# Reading mutations at a minibinder interface

The target is a histidine kinase-like ATPase domain-containing protein from Actinomadura madurae.

Target sequence: MIETTATDPVPPAHDDARWVVAHEPTLGAVRAAEGLLRAALRGWGIRDFKVIAAAQVAASELAGSAVRDRLDTGRSDDLDITVRLVRKREKCYVRIEVSHTAPGWPDESDWSARFTGLDLTPATFGTRRSDDYEGMWAEIDTTPA

Starting binder: PKKKEIKASLEGIEILSKFIIQLIKILKFAINGELTEEEIEITIWRIKTFISLIKELIKELKQ

Modelled complex:
Amino acid sequence: MIETTATDPVPPAHDDARWVVAHEPTLGAVRAAEGLLRAALRGWGIRDFKVIAAAQVAASELAGSAVRDRLDTGRSDDLDITVRLVRKREKCYVRIEVSHTAPGWPDESDWSARFTGLDLTPATFGTRRSDDYEGMWAEIDTTPA
Amino acid sequence: PKKKEIKASLEGIEILSKFIIQLIKILKFAINGELTEEEIEITIWRIKTFISLIKELIKELKQ
Repeated sequence: MIETTATDPVPPAHDDARWVVAHEPTLGAVRAAEGLLRAALRGWGIRDFKVIAAAQVAASELAGSAVRDRLDTGRSDDLDITVRLVRKREKCYVRIEVSHTAPGWPDESDWSARFTGLDLTPATFGTRRSDDYEGMWAEIDTTPA
Repeated sequence: PKKKEIKASLEGIEILSKFIIQLIKILKFAINGELTEEEIEITIWRIKTFISLIKELIKELKQ
């Protein structure tokens, strides 16, 4: 596995708080990502509406970007949509990741144009890739103040 | 004591509202033929979803 951009190692899951679905890169994938996220947030008892709003925007943007990539490139590989609860040091994050196989990162200059909705939120975001994996992710801090 | 919860809810509504405005701006490019039919369908669905979420939030805020 070769890492070529800013990447996170898979952080230790706090438990089995990982929700995954595979989906064709269609409008259905956007619906699936948003639905998976809502179910996960309910299951984790996350009720902070700023967090919910940011996460909903992130799920929509990441899945929408993958669908846009299919429209632009013809890439039709299934998407893996993952929603996880991730602990880093003393903070807890909701992490949404949308990924597919194959190289083909967009130019770095396209990131801000591609994820302008994410800039409206307190989320951090980036990419993760290896020889057989390419994904985009967003994380929203859910740590109580 | 509930001021903090109301503030977070209003901040959430603000995020969703700003995002909807962005989606509407994108949808305006359809007038110029700059979006495919699929892009238009996706964008309309996303707008509807976030409007629905805002409506749920406002309902909870009125409690």

All structures and outcomes here are computed predictions, with no binding measured.

## 1. G12D and I42M

The G12D and I42M mutant is a far poorer predicted binder than the start, which is kept. Originally, binder G12 grazes target F49, K50 and A53, while binder I42 rests on target L27. The mutant cannot be placed reliably. Aspartate may not fit where glycine does, but either mutation could be responsible.

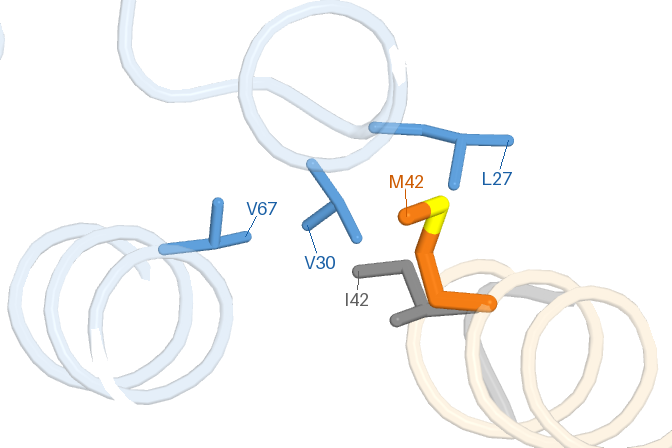
I42M overlaid on the earlier pose, with the old side chain gray, the new one orange, and target L27, V30 and V67 blue. Only one of the repeated predictions is pictured each time, with dashes for its possible hydrogen bonds; the text follows the consensus of the predictions, so the two can differ.

## 2. L53H

L53H is predicted to be helpful and gives the best design so far. On the binder's second helix, histidine keeps leucine's contact with target Q56 and adds a hydrogen bond to target E34. A side chain that can both pack and hydrogen-bond probably suits these polar neighbours.

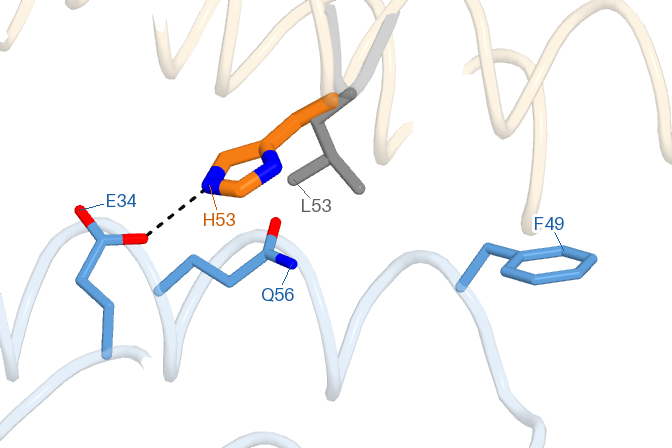
L53H beside target E34, F49 and Q56.

## 3. T49Y and H53S

With T49Y and H53S, the design is much less likely to bind, by the model, and both are dropped. Tyrosine presses on target E34, which threonine only brushed. Serine loses histidine's bond to that glutamate and scarcely reaches target Q56. Added bulk at one site and lost reach at the other could both matter.

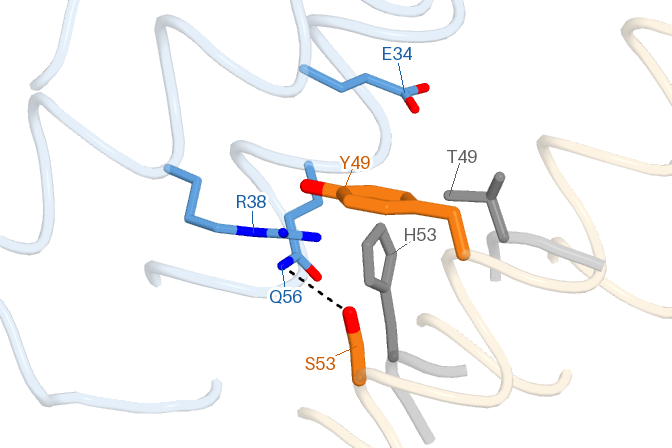
T49Y and H53S with target E34, R38 and Q56.

## 4. E38A and E56D

Together, E38A and E56D are predicted to be harmful and are set aside. From opposite ends of the second helix, binder E38 and E56 form salt bridges with target R70 and R38, respectively. Neither replacement holds a steady contact, and packing against target L71 is lost. Alanine has no charge, and aspartate may be too short.

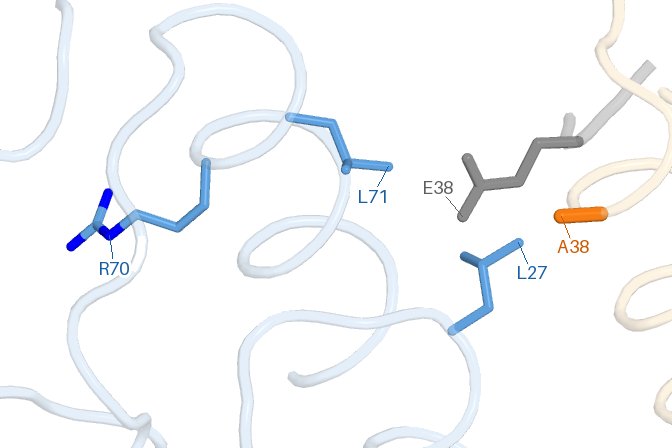
E38A near target L27, R70 and L71.

## 5. I15W and F19W

I15W with F19W makes a far poorer predicted binder, so neither is kept. On the first helix, binder I15 lies against target A53, and binder F19 nestles among target V57, S60, E61, G117 and L120. No dependable arrangement emerges for the mutant, perhaps because this surface lacks room for both tryptophans.

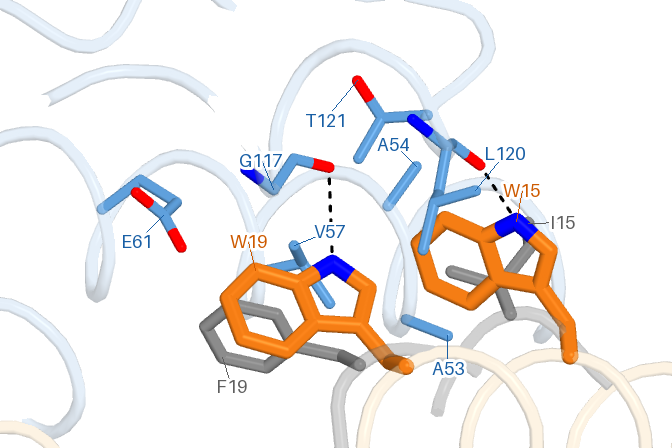
I15W and F19W among target residues including A53, V57, E61 and L120.

## 6. F19Y and H53L

The model rates the F19Y and H53L mutant less likely to bind than the best design so far. Tyrosine hydrogen-bonds to target E61 but gives up target S60, G117 and L120. Leucine cannot keep the bond to target E34. Since H53L undoes an earlier gain, the tyrosine need not be to blame.

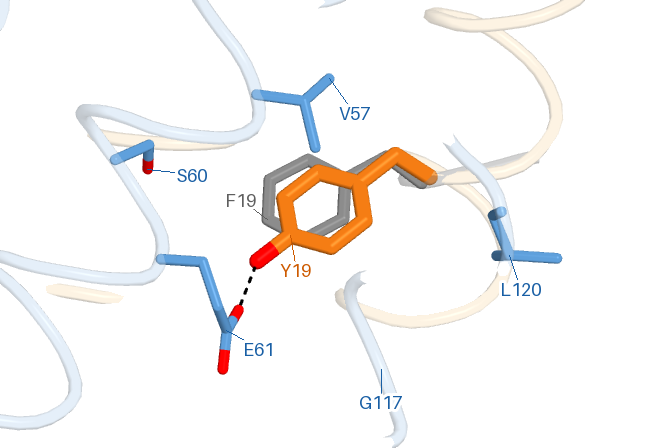
F19Y with target V57, S60, E61, G117 and L120.

## 7. T49Y

T49Y alone is predicted to be very harmful, so threonine stays. The ring packs against target E34 and hydrogen-bonds to target R38 and Q56, but binder H53 loses its bond to target E34, and binder F50 leaves target V57. The bulk seems to unsettle its neighbours despite the new bonds, and could suffice to explain mutant 3.

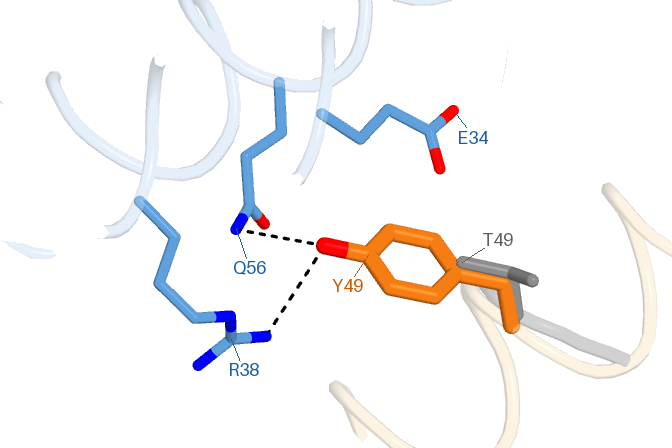
T49Y beside target E34, R38 and Q56.

## 8. F50S and L57I

F50S with L57I yields a better predicted binder, and both carry forward. Serine gives up phenylalanine's packing against target E34, Q56, V57 and S60, while isoleucine keeps leucine's contact with target F49. Binder T49 now hydrogen-bonds to target E34 and, through its backbone, to target Q56. Binder H53 trades its bond to target E34 for contact with target I52. Removing the ring may let the helix settle differently, though neither mutation is tested alone.

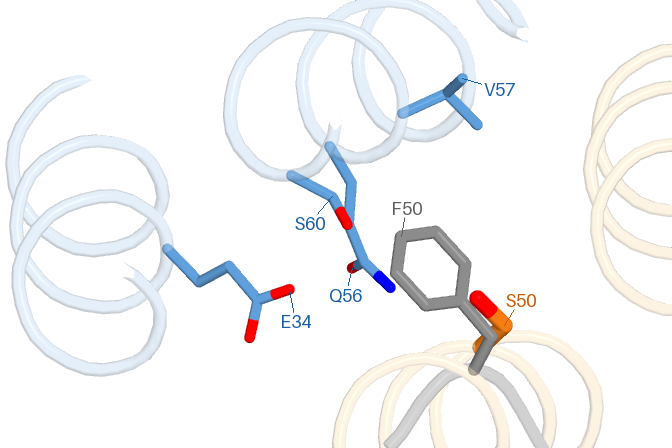
F50S with target E34, Q56, V57 and S60.

## 9. S50N and I57Y

S50N and I57Y leave the design far less likely to bind, by the model, and are discarded. Asparagine finds no stable partner, while tyrosine stays on target F49 and bonds to target Q56. Binder H53 regains target E34 but leaves target I52, and binder T49 loses its hydrogen bonds. The larger side chains may undo the previous rearrangement.

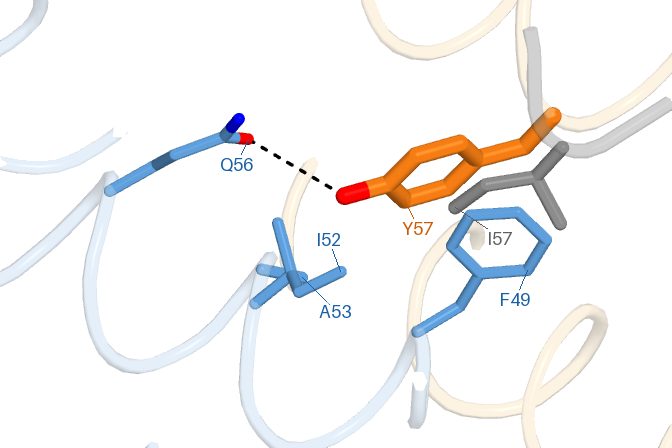
I57Y near target F49, I52, A53 and Q56.

## 10. K18R and E41Q

The K18R and E41Q mutant is a poorer predicted binder and is not retained. Lysine lay against target L120, whereas arginine bonds to the backbone of target L118 and D119. Glutamine loses glutamate's contact with target L27, and binder T49 loses its backbone bond to target Q56. The new bonds apparently do not repay these losses.

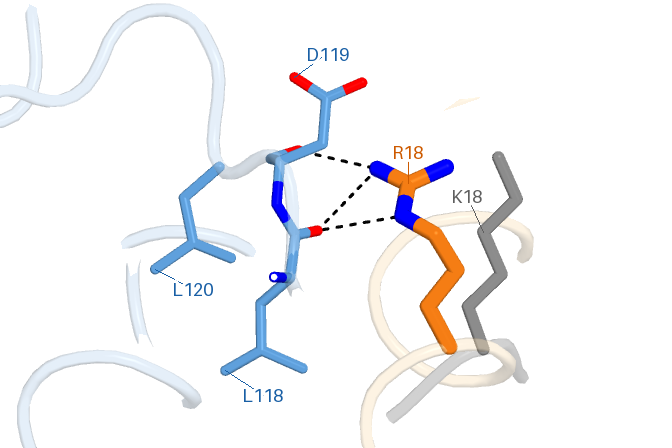
K18R beside target L118, D119 and L120.

## 11. I42L and R46L

Combining I42L and R46L is predicted to be harmful, and the best design so far stands. Binder position 42 keeps target L27 while swapping target V67 for V30. At position 46, leucine cannot reproduce arginine's hydrogen bond to target S60 or salt bridge with target E61. That is a plausible cause, although binder E39 and T49 also lose polar contacts.

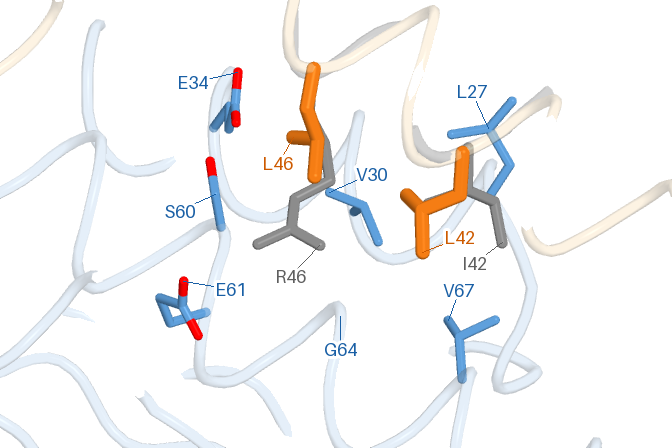
I42L and R46L with target residues including L27, V30, S60, E61 and V67.

## 12. S50N and E60D

By the model, S50N with E60D is less likely to bind, so neither stays. Locally, little changes: binder position 50 still skims target Q56, and position 60 still touches target F49. However, binder H53 leaves target A53, and binder T49 loses its hydrogen bonds. The latter happens in both S50N mutants, casting suspicion on asparagine without isolating it.

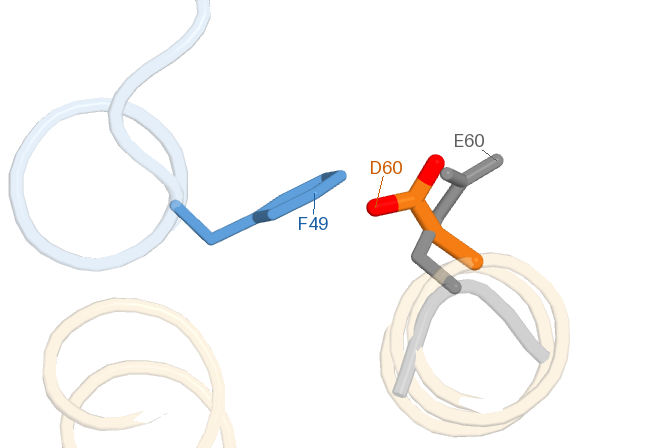
E60D next to target F49.

## 13. K2T and T49S

The K2T and T49S mutant is a better predicted binder and becomes the best design so far. Binder position 2, in a loop, has no lasting target contact either way. Serine preserves the hydrogen bonds to target E34 and Q56 without threonine's packing against that glutamate. Shedding a methyl group may ease the fit, but the contacts do not clearly explain the gain.

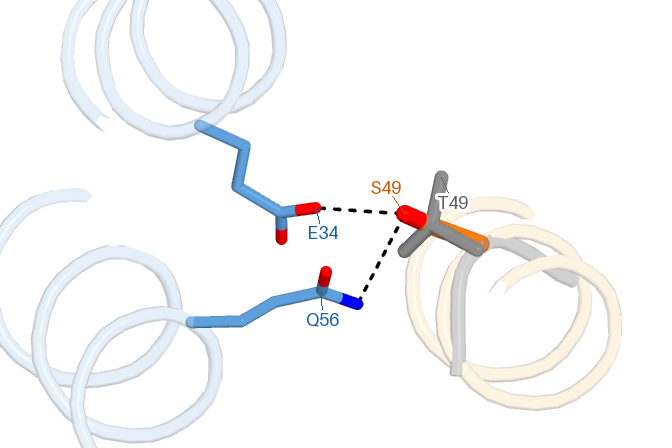
T49S with target E34 and Q56.

## 14. F19L and E38Q

F19L and E38Q together are predicted to be harmless, but bring no gain and are not adopted. Leucine retains only target V57 and E61 among phenylalanine's partners. Glutamine exchanges the salt bridge with target R70 for contact with target L71, and binder E39 nears the like-charged target D72. New packing, of binder I15 on target V57 and binder R46 on target S60, may compensate.

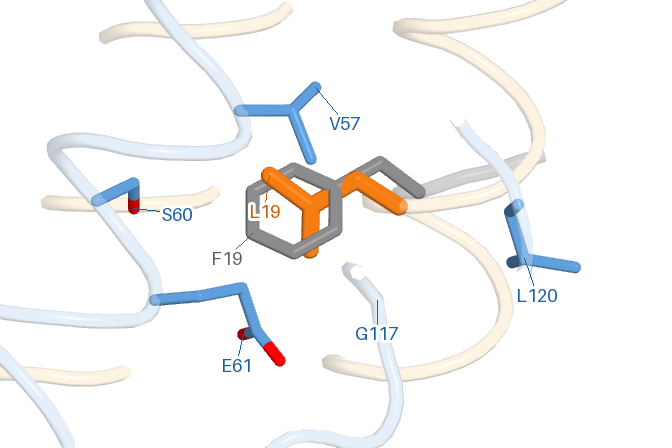
F19L among target V57, S60, E61, G117 and L120.

## 15. E11Y and W45N

E11Y plus W45N is predicted to be very harmful, and both are rejected. Beforehand, binder E11 forms a salt bridge with target K50, and binder W45 covers target L27, V30, R31 and E34. The mutant's placement is too uncertain to read contacts from. Losing the charge, the broad ring or both could explain the decline.

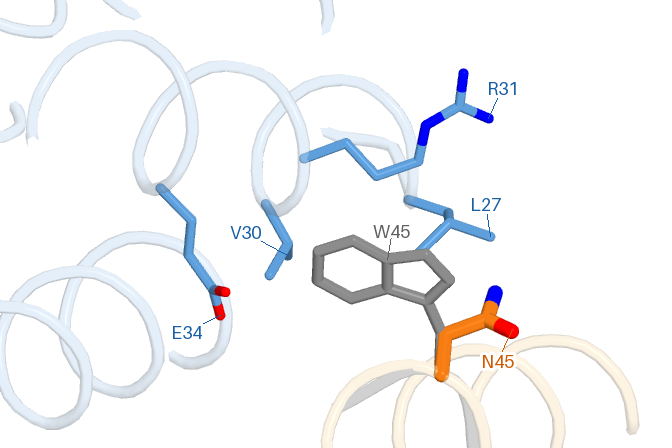
W45N overlaid on the earlier pose, with target L27, V30, R31 and E34.

## 16. E11D

E11D leaves the design about as likely to bind, by the model, and glutamate is kept. Aspartate maintains both the packing and the salt bridge with target K50, whose flexible side chain can presumably meet either acid.

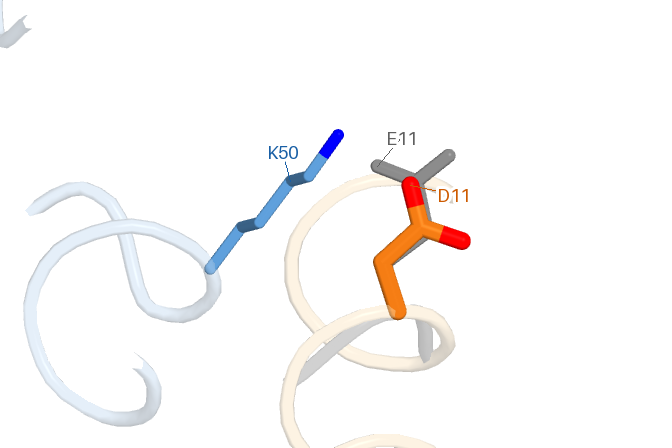
E11D beside target K50.

## The final design and what the target wants

The overall best is mutant 13, a far better predicted binder than the start, with a confidently modelled interface. It carries K2T, T49S, F50S, L53H and L57I.

Final binder: PTKKEIKASLEGIEILSKFIIQLIKILKFAINGELTEEEIEITIWRIKSSISHIKEIIKELKQ

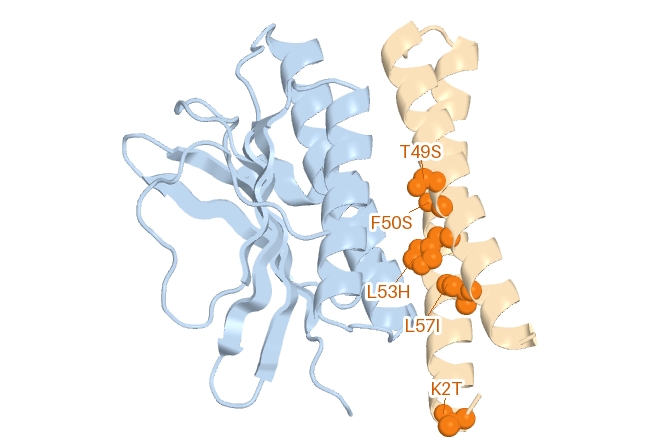
The final complex, with the target pale blue, the binder pale orange and side chains that differ from the start as orange spheres.

Opposite target E34 and Q56, the predictions favor small polar residues at binder positions 49 and 50, serine in both, with histidine at 53. Only the histidine's benefit is seen in isolation.

Around this polar centre, the favored designs keep hydrophobic packing: binder I15, L16 and F19 on the first helix, I42 and W45 over target L27, and I57 against target F49. Leucine at 19 appears tolerable, at least alongside E38Q.

They also keep complementary charges: an acid of either length at binder position 11 for target K50, arginine at 46 for target E61, and glutamates at 39 and 56 for target R68 and R38. The salt bridge from binder E38 seems more dispensable.

The predictions argue most directly against tyrosine at binder position 49. Paired mutations also suggest avoiding aspartate at 12, tryptophans at 15 and 19, asparagine at 45 or 50, and tyrosine at 57. Overall, they favor preserving the fit of neighbouring residues over adding hydrogen bonds with larger side chains.